The target is an antitoxin SocA-like Panacea domain-containing protein from Rhodobacterales.

Target sequence: MSAQTIADDVLKLAKRRRLALTPMQLMKLVYIAYGWHLAMQGSKLFNERIEAWKYGPVIPDLYQATKHFGGSAIPAHLIANAPTSHPELEAFLDSIVENYGKYSGVALSNLTHRAGTPWHRVYRPNVLNIEIPDEFIREHYQQGLDARRATAAAN

Starting minibinder sequence: MSSKKSKIERYLKAVEEFQDLGLLEKLIKFAEKMIKEDEENEDEEEDFDEAYSKEYKEELKILKEIYKILKKKKKKQ

All structures here are computer models of the binder with its target, and every outcome is predicted from them rather than measured.

## Design 1: D49E and E58L

Binder D49 rests against target W53 and Y55, while binder E58 only grazes target G71 and S72. How do D49E and E58L together compare with the start?

Result: The design outperforms the start in silico and becomes the running best. E49 keeps the aromatic contacts, adds target K54 and hydrogen-bonds to the backbone of K54 and Y55, probably thanks to its longer reach. L58 settles against target G71. Either substitution could account for the gain.

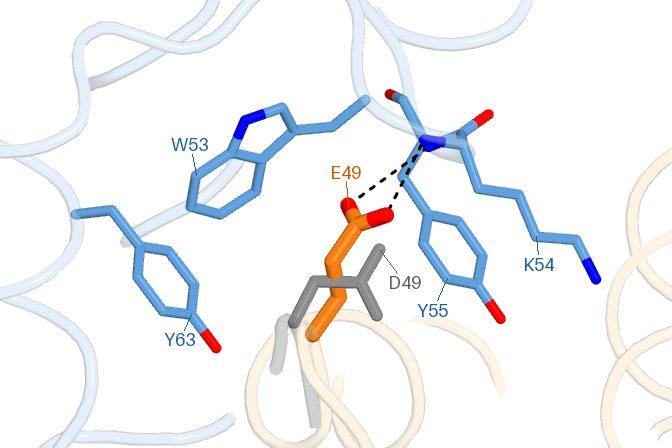
D49E beside target W53, K54, Y55 and Y63, with the old side chain gray, the new one orange and target residues blue. These views use one predicted model apiece and draw its polar contacts as dashes; the discussion ignores those that don't recur across predictions.

## Design 2: M34L

Binder M34 touches target K54, Y55 and H113 and makes a backbone hydrogen bond with K54. What does M34L do?

Result: The prediction is about level, so M34 stays. Leucine loses H113, and binder E37 loses its salt bridge to target K54. Keeping the hydrogen bond and the packing on K54 and Y55 seems to be enough.

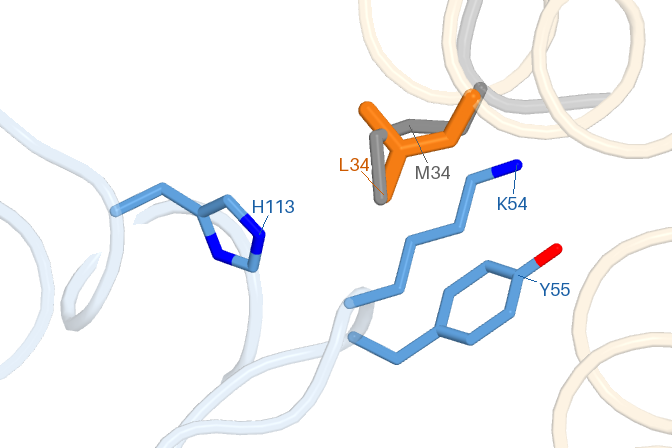
M34L with target K54, Y55 and H113.

## Design 3: E37K

Binder E37 forms a salt bridge with target K54. What happens when E37K reverses its charge?

Result: Little changes in silico, and the substitution is not kept. K37 hardly meets K54, which suggests that the salt bridge contributes little and that the flexible lysines can avoid each other.

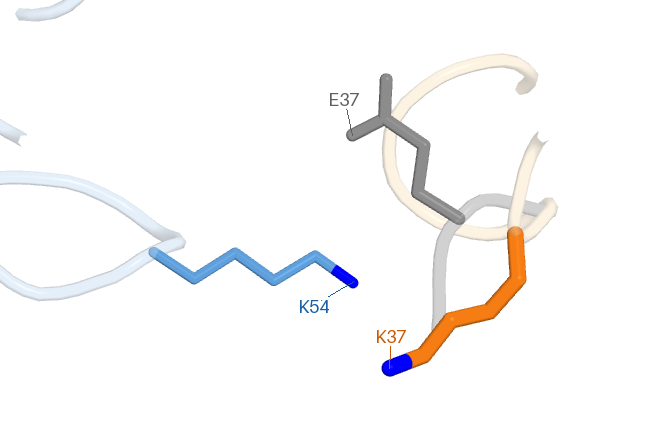
E37K with target K54.

## Design 4: L27P

Binder L27, in the second helix, lies against target V106, A107 and N110. How does L27P fare?

Result: It falls far behind in the prediction and is dropped. The model finds no reliable placement for the binder. Proline cannot donate a backbone hydrogen bond, so it probably distorts the helix as well as removing leucine's packing.

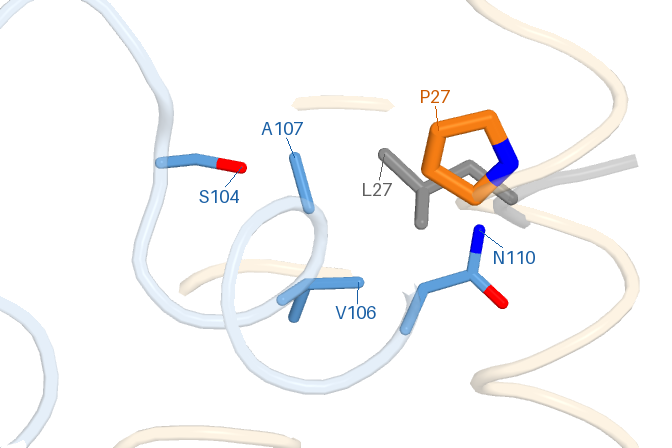
L27P with target S104, V106, A107 and N110.

## Design 5: E17D and Y52R

In the running best, binder E17 skims target K102, and binder Y52 sits among target P23, M24, M27, Y55 and Y63. What follows from E17D with Y52R?

Result: The pair underperforms in silico and is set aside. D17 remains marginal. R52 hydrogen-bonds to the backbone of target Y55, but loses P23 and M27 and brings its positive charge near target K28. A poor match between arginine and this largely hydrophobic pocket is the likelier cause.

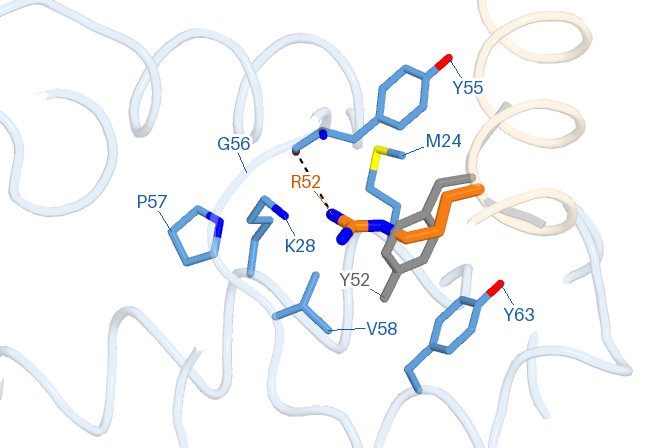
Y52R with target residues including M24, K28, Y55 and Y63.

## Design 6: A14H, Y52F and S53F

Binder A14 has no steady target contact, Y52 occupies the pocket just described, and S53 touches target Y55. How do A14H, Y52F and S53F perform together?

Result: This design comes out ahead in the prediction and is the new running best. H14 reaches target K102, F52 keeps the pocket contacts and adds V58, and F53 lies against Y55. More nonpolar surface around Y55 plausibly helps, but no single substitution can be credited.

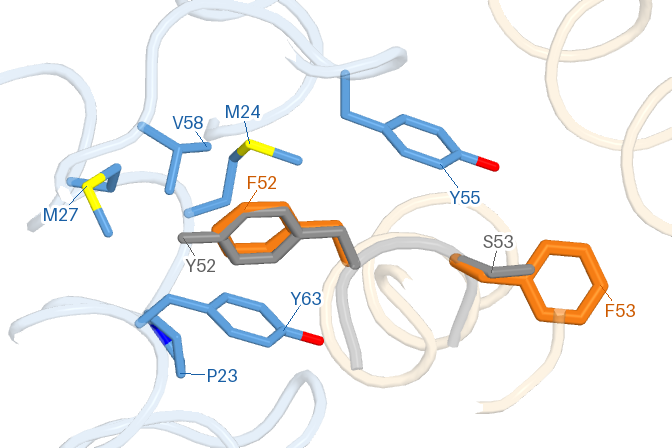
Y52F and S53F with target P23, M24, M27, Y55, V58 and Y63.

## Design 7: M34T and A51T

Binder M34 spans target K54, Y55 and H113. Binder A51 touches target Y63, K67 and G70, with a backbone hydrogen bond to Y63. What comes of M34T with A51T?

Result: The design comes out behind in the prediction and is discarded. T51 adds target P23 and a hydrogen bond to the backbone of K67, but T34 retains only Y55. Threonine may be too short at 34, where leucine still held K54, and it is also a poorer helix former at both positions.

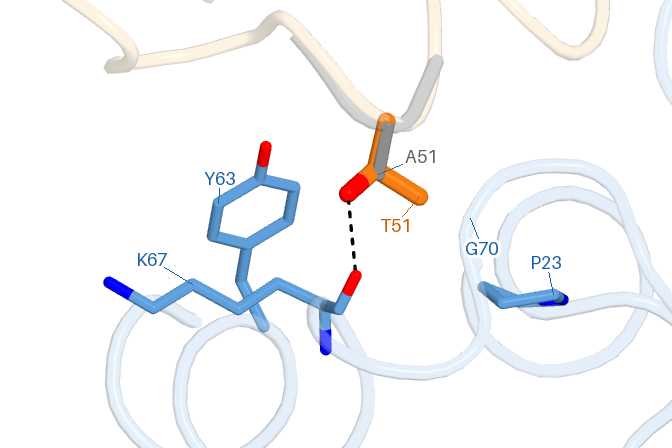
A51T with target P23, Y63, K67 and G70.

## Design 8: F30L and F52Y

Binder F30 leans on target N110 and H113, and binder F52 fills the pocket between target M24, Y55 and Y63. How does the combination of F30L and F52Y compare?

Result: It underperforms the running best in silico, so both phenylalanines stay. Y52 touches the same residues as F52, whereas L30 loses H113 and scarcely reaches N110. Neighboring binder M34 also loses H113 and its hydrogen bond to K54. This points toward position 30, though burying a hydroxyl at 52 could cost something too.

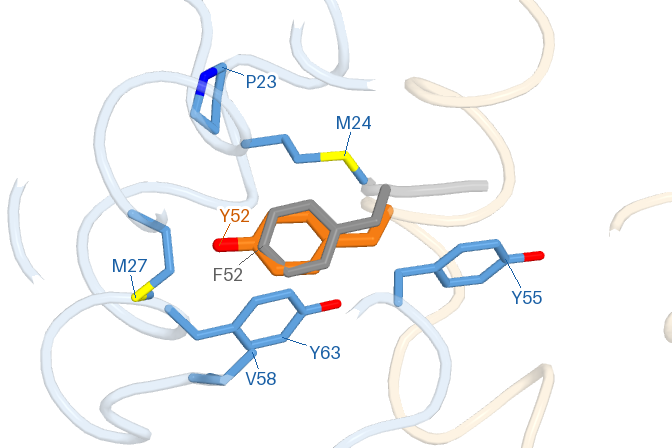
F52Y with target P23, M24, M27, Y55, V58 and Y63.

## Design 9: E55Q

Binder E55 touches target T22, M24 and G71, hydrogen-bonding to T22 and the backbone of M24. What is the effect of E55Q?

Result: Glutamine comes out behind in the prediction and is not kept. It makes the same contacts, so these do not explain the loss. Target M24 lies near the start of a helix, where exposed backbone NH groups may prefer a negatively charged partner.

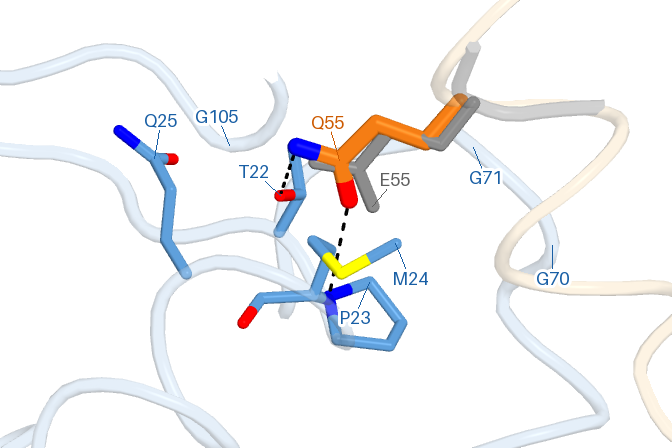
E55Q with target residues including T22, P23, M24 and G71.

## Design 10: L27Y and F52I

Binder L27 covers target V106, A107 and N110, while binder F52 contacts target P23, M24, M27, Y55, V58 and Y63. What do L27Y and F52I do together?

Result: The design underperforms by a large margin in silico and is dropped. Y27 loses V106. I52 picks up target W53 but gives up P23, M24, M27 and V58, and binder Y56 loses its hold on target S109. Isoleucine probably underfills the pocket, while tyrosine may be too bulky at 27.

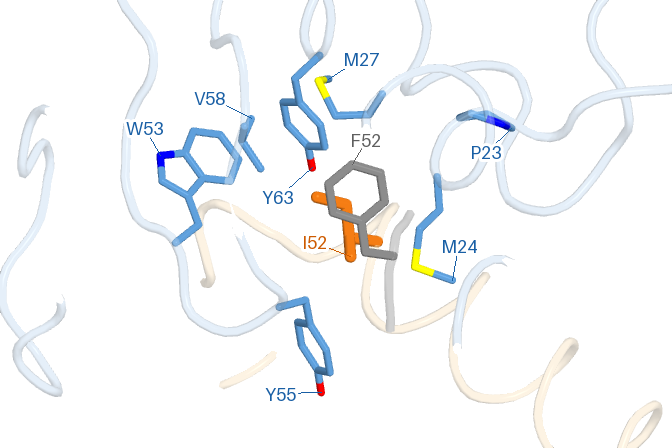
F52I with target P23, M24, M27, W53, Y55, V58 and Y63.

## Design 11: F53Y and E59F

Binder F53 rests on target Y55, and binder E59 on target V106. How do F53Y and E59F fare?

Result: They come out behind in the prediction, and neither is kept. Y53 still meets Y55, and F59 touches target S104 as well as V106. However, binder Y11 loses S104, L58 loses G71 and L63 loses V106. The ring at 59 may crowd its neighbors, though F53Y could also contribute.

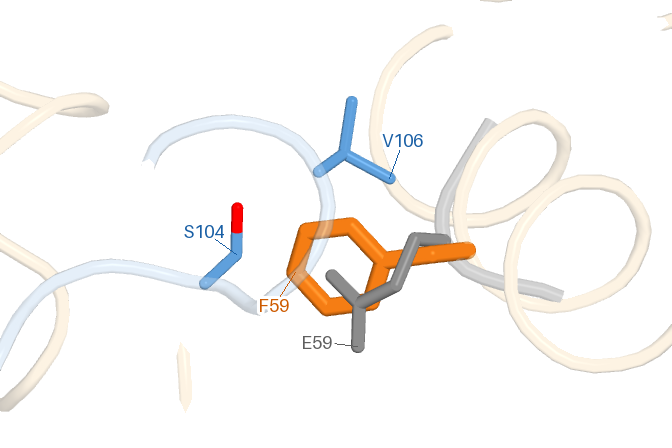
E59F with target S104 and V106.

## Design 12: H14Q, E49K and L63W

Binder H14 touches target K102 and binder L63 touches target V106. Binder E49 lies against target W53 and Y55 and hydrogen-bonds to the backbone of K54. What happens with H14Q, E49K and L63W?

Result: The design lands far behind in the prediction and is discarded. Q14 only brushes K102, W63 moves to target S104, and K49 keeps Y55 alone. Lysine cannot accept a backbone hydrogen bond and puts positive charge near target K54, a plausible cost, but all three positions lose their earlier contacts in some way.

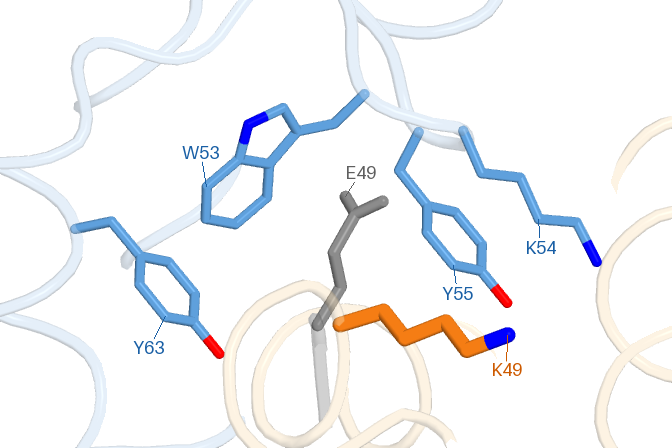
E49K with target W53, K54, Y55 and Y63.

## Design 13: E37K and E49D

Binder E37 pairs with the charge of target K54, while binder E49 hydrogen-bonds to that residue's backbone and touches W53 and Y55. How do E37K and E49D compare with the running best?

Result: The pair underperforms in silico, so both glutamates stay. K37 only grazes target K54 and P125, and D49 keeps the aromatic contacts without the hydrogen bond. Since E37K alone made little difference in an earlier background, the shorter side chain at 49 is the likelier cause.

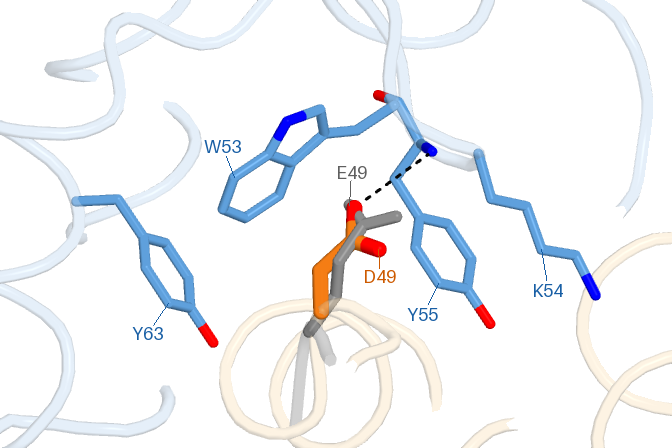
E49D with target W53, K54, Y55 and Y63.

## Design 14: S2E, F48I and A51V

Binder S2 has no lasting target contact, F48 only skims target Y63 in this model, and A51 meets target Y63, K67 and G70. What do S2E, F48I and A51V change?

Result: The design roughly ties in the prediction, and the running best stands. E2 stays clear of the target, I48 touches W53 and makes a backbone hydrogen bond with Y63, and V51 adds P23. Positions 48 and 51 appear to tolerate branched nonpolar residues, though the added contacts bring no net gain.

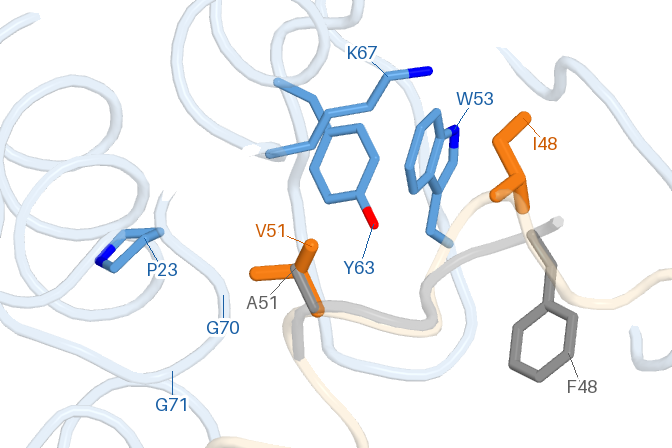
A51V and F48I with target P23, W53, Y63, K67, G70 and G71.

## Design 15: E55M

Binder E55 hydrogen-bonds to target T22 and the backbone of M24. How does the nonpolar substitution E55M perform?

Result: Methionine underperforms in silico and is not adopted. It lies against target P23, M24, G70 and G71 but makes neither hydrogen bond. Packing apparently cannot replace the carboxylate, in keeping with the glutamine result.

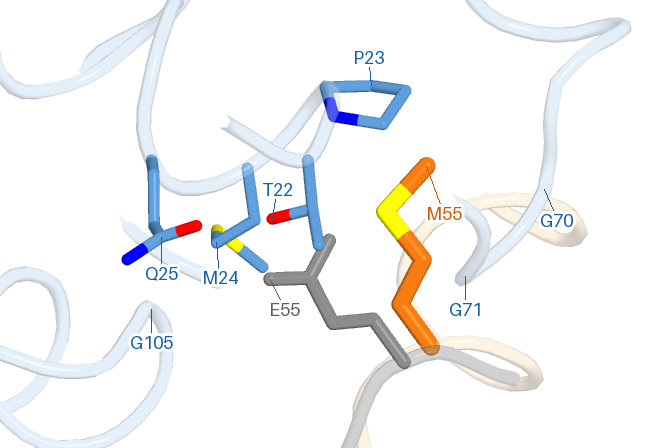
E55M with target residues including T22, M24, G70 and G71.

## Design 16: R10F

Binder R10, in the first helix, touches target L19. What does R10F do?

Result: It comes out ahead in the prediction and becomes the running best. F10 contacts both L19 and target K102, although binder L63 loses target V106. The ring probably suits the leucine and the hydrocarbon stem of the lysine, and it removes a positive charge from near K102.

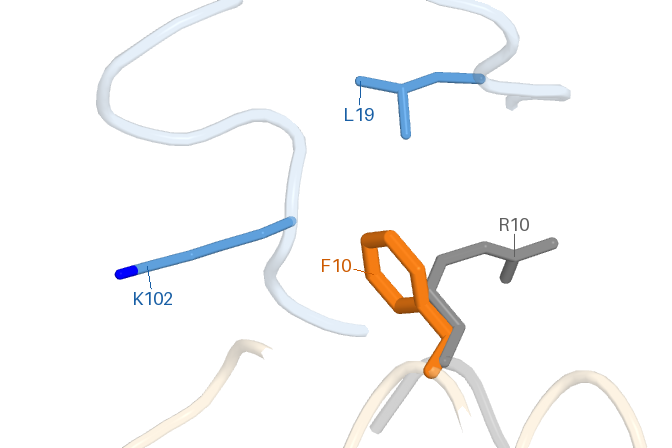
R10F with target L19 and K102.

## Design 17: L23K, M34L and E55L

Binder L23 has no steady target contact, M34 touches target K54, Y55 and H113, and E55 hydrogen-bonds to target T22 and M24. What follows from L23K, M34L and E55L?

Result: The design falls behind in the prediction and is dropped. K23 stays off the target, L34 loses H113, and L55 packs around T22 and M24 without the hydrogen bonds. M34L was neutral earlier and other replacements for E55 underperformed, so E55L is the main suspect, though L23K could affect the binder's fold.

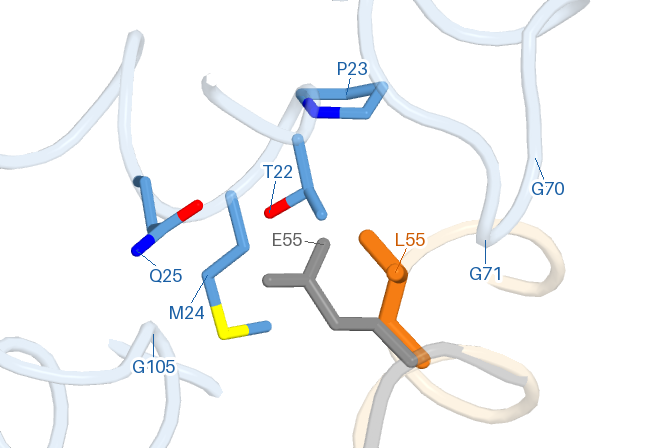
E55L with target residues including T22, P23, M24 and G71.

## Design 18: F53Y and E59Q

Binder F53 lies against target Y55, and binder E59 against target V106. How does F53Y fare when paired with E59Q?

Result: This pair underperforms in silico and is not kept. Both new residues retain those contacts, so the local packing offers no explanation. Farther off, binder F10 loses target K102, and binder V15 and E17 lose target Y103. As in design 11, positions 53 and 59 change together, so their effects cannot be separated.

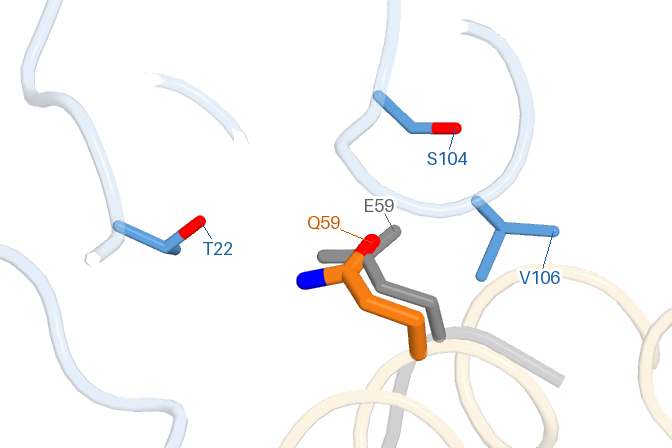
E59Q with target T22, S104 and V106.

## Design 19: L27F and F48N

Binder L27 contacts target V106, A107 and N110. Binder F48 now touches target W53 and L128, with a backbone hydrogen bond to Y63. What do L27F and F48N do?

Result: The design comes out behind in the prediction and is set aside. F27 loses V106, as tyrosine did, and N48 keeps only the backbone bond. Both substitutions give up hydrophobic contacts, and either could explain the loss.

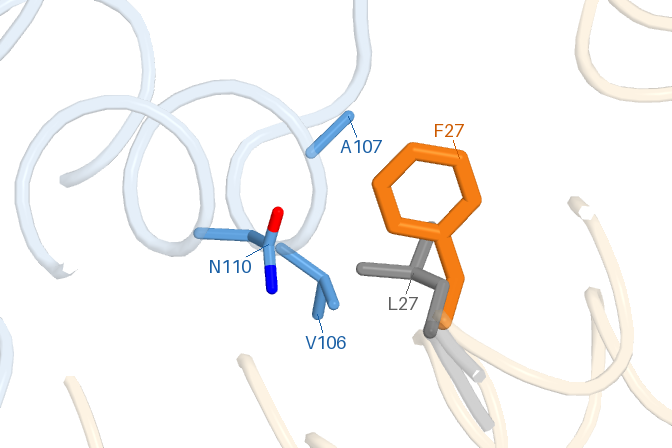
L27F with target V106, A107 and N110.

## What the predictions favor

The best overall is design 16, which carries R10F, A14H, D49E, Y52F, S53F and E58L and outperforms the start by a large margin in silico.

Final sequence: MSSKKSKIEFYLKHVEEFQDLGLLEKLIKFAEKMIKEDEENEDEEEDFEEAFFKEYKLELKILKEIYKILKKKKKKQ

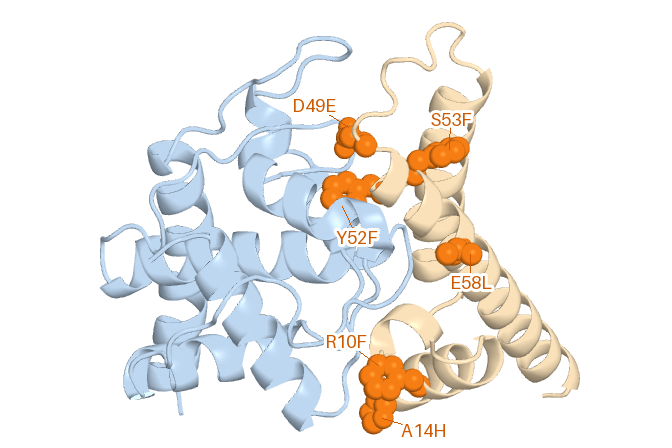
The final complex, with the target pale blue, the binder pale orange and side chains that differ from the start as orange spheres.

At the center of the interface, the predictions favor an aromatic ring at binder position 52, filling the pocket of target P23, M24, M27, Y55, V58 and Y63. Designs with arginine or isoleucine there fall behind. Binder F53 and Y56 pack against target Y55, as does D38, which also forms a salt bridge with K54, though D38 and Y56 were never varied.

Two glutamates are favored where the target offers backbone hydrogen bonds. Binder E55 meets target T22 and M24, and even glutamine is a poorer substitute in silico. Binder E49 reaches target K54 and Y55, where aspartate seems too short and lysine mismatched.

Elsewhere the models prefer well-fitted nonpolar side chains: phenylalanine at binder 10 against target L19 and K102, leucine at 27 against V106, phenylalanine at 30 against N110 and H113, and methionine or leucine at 34 against K54 and Y55. Binder 37 tolerates charge reversal on its own, and 48 and 51 appear to accept other nonpolar residues. The predictions argue against proline or large rings at 27, positive charge at 49 or 52, and any loss of the carboxylate at 55.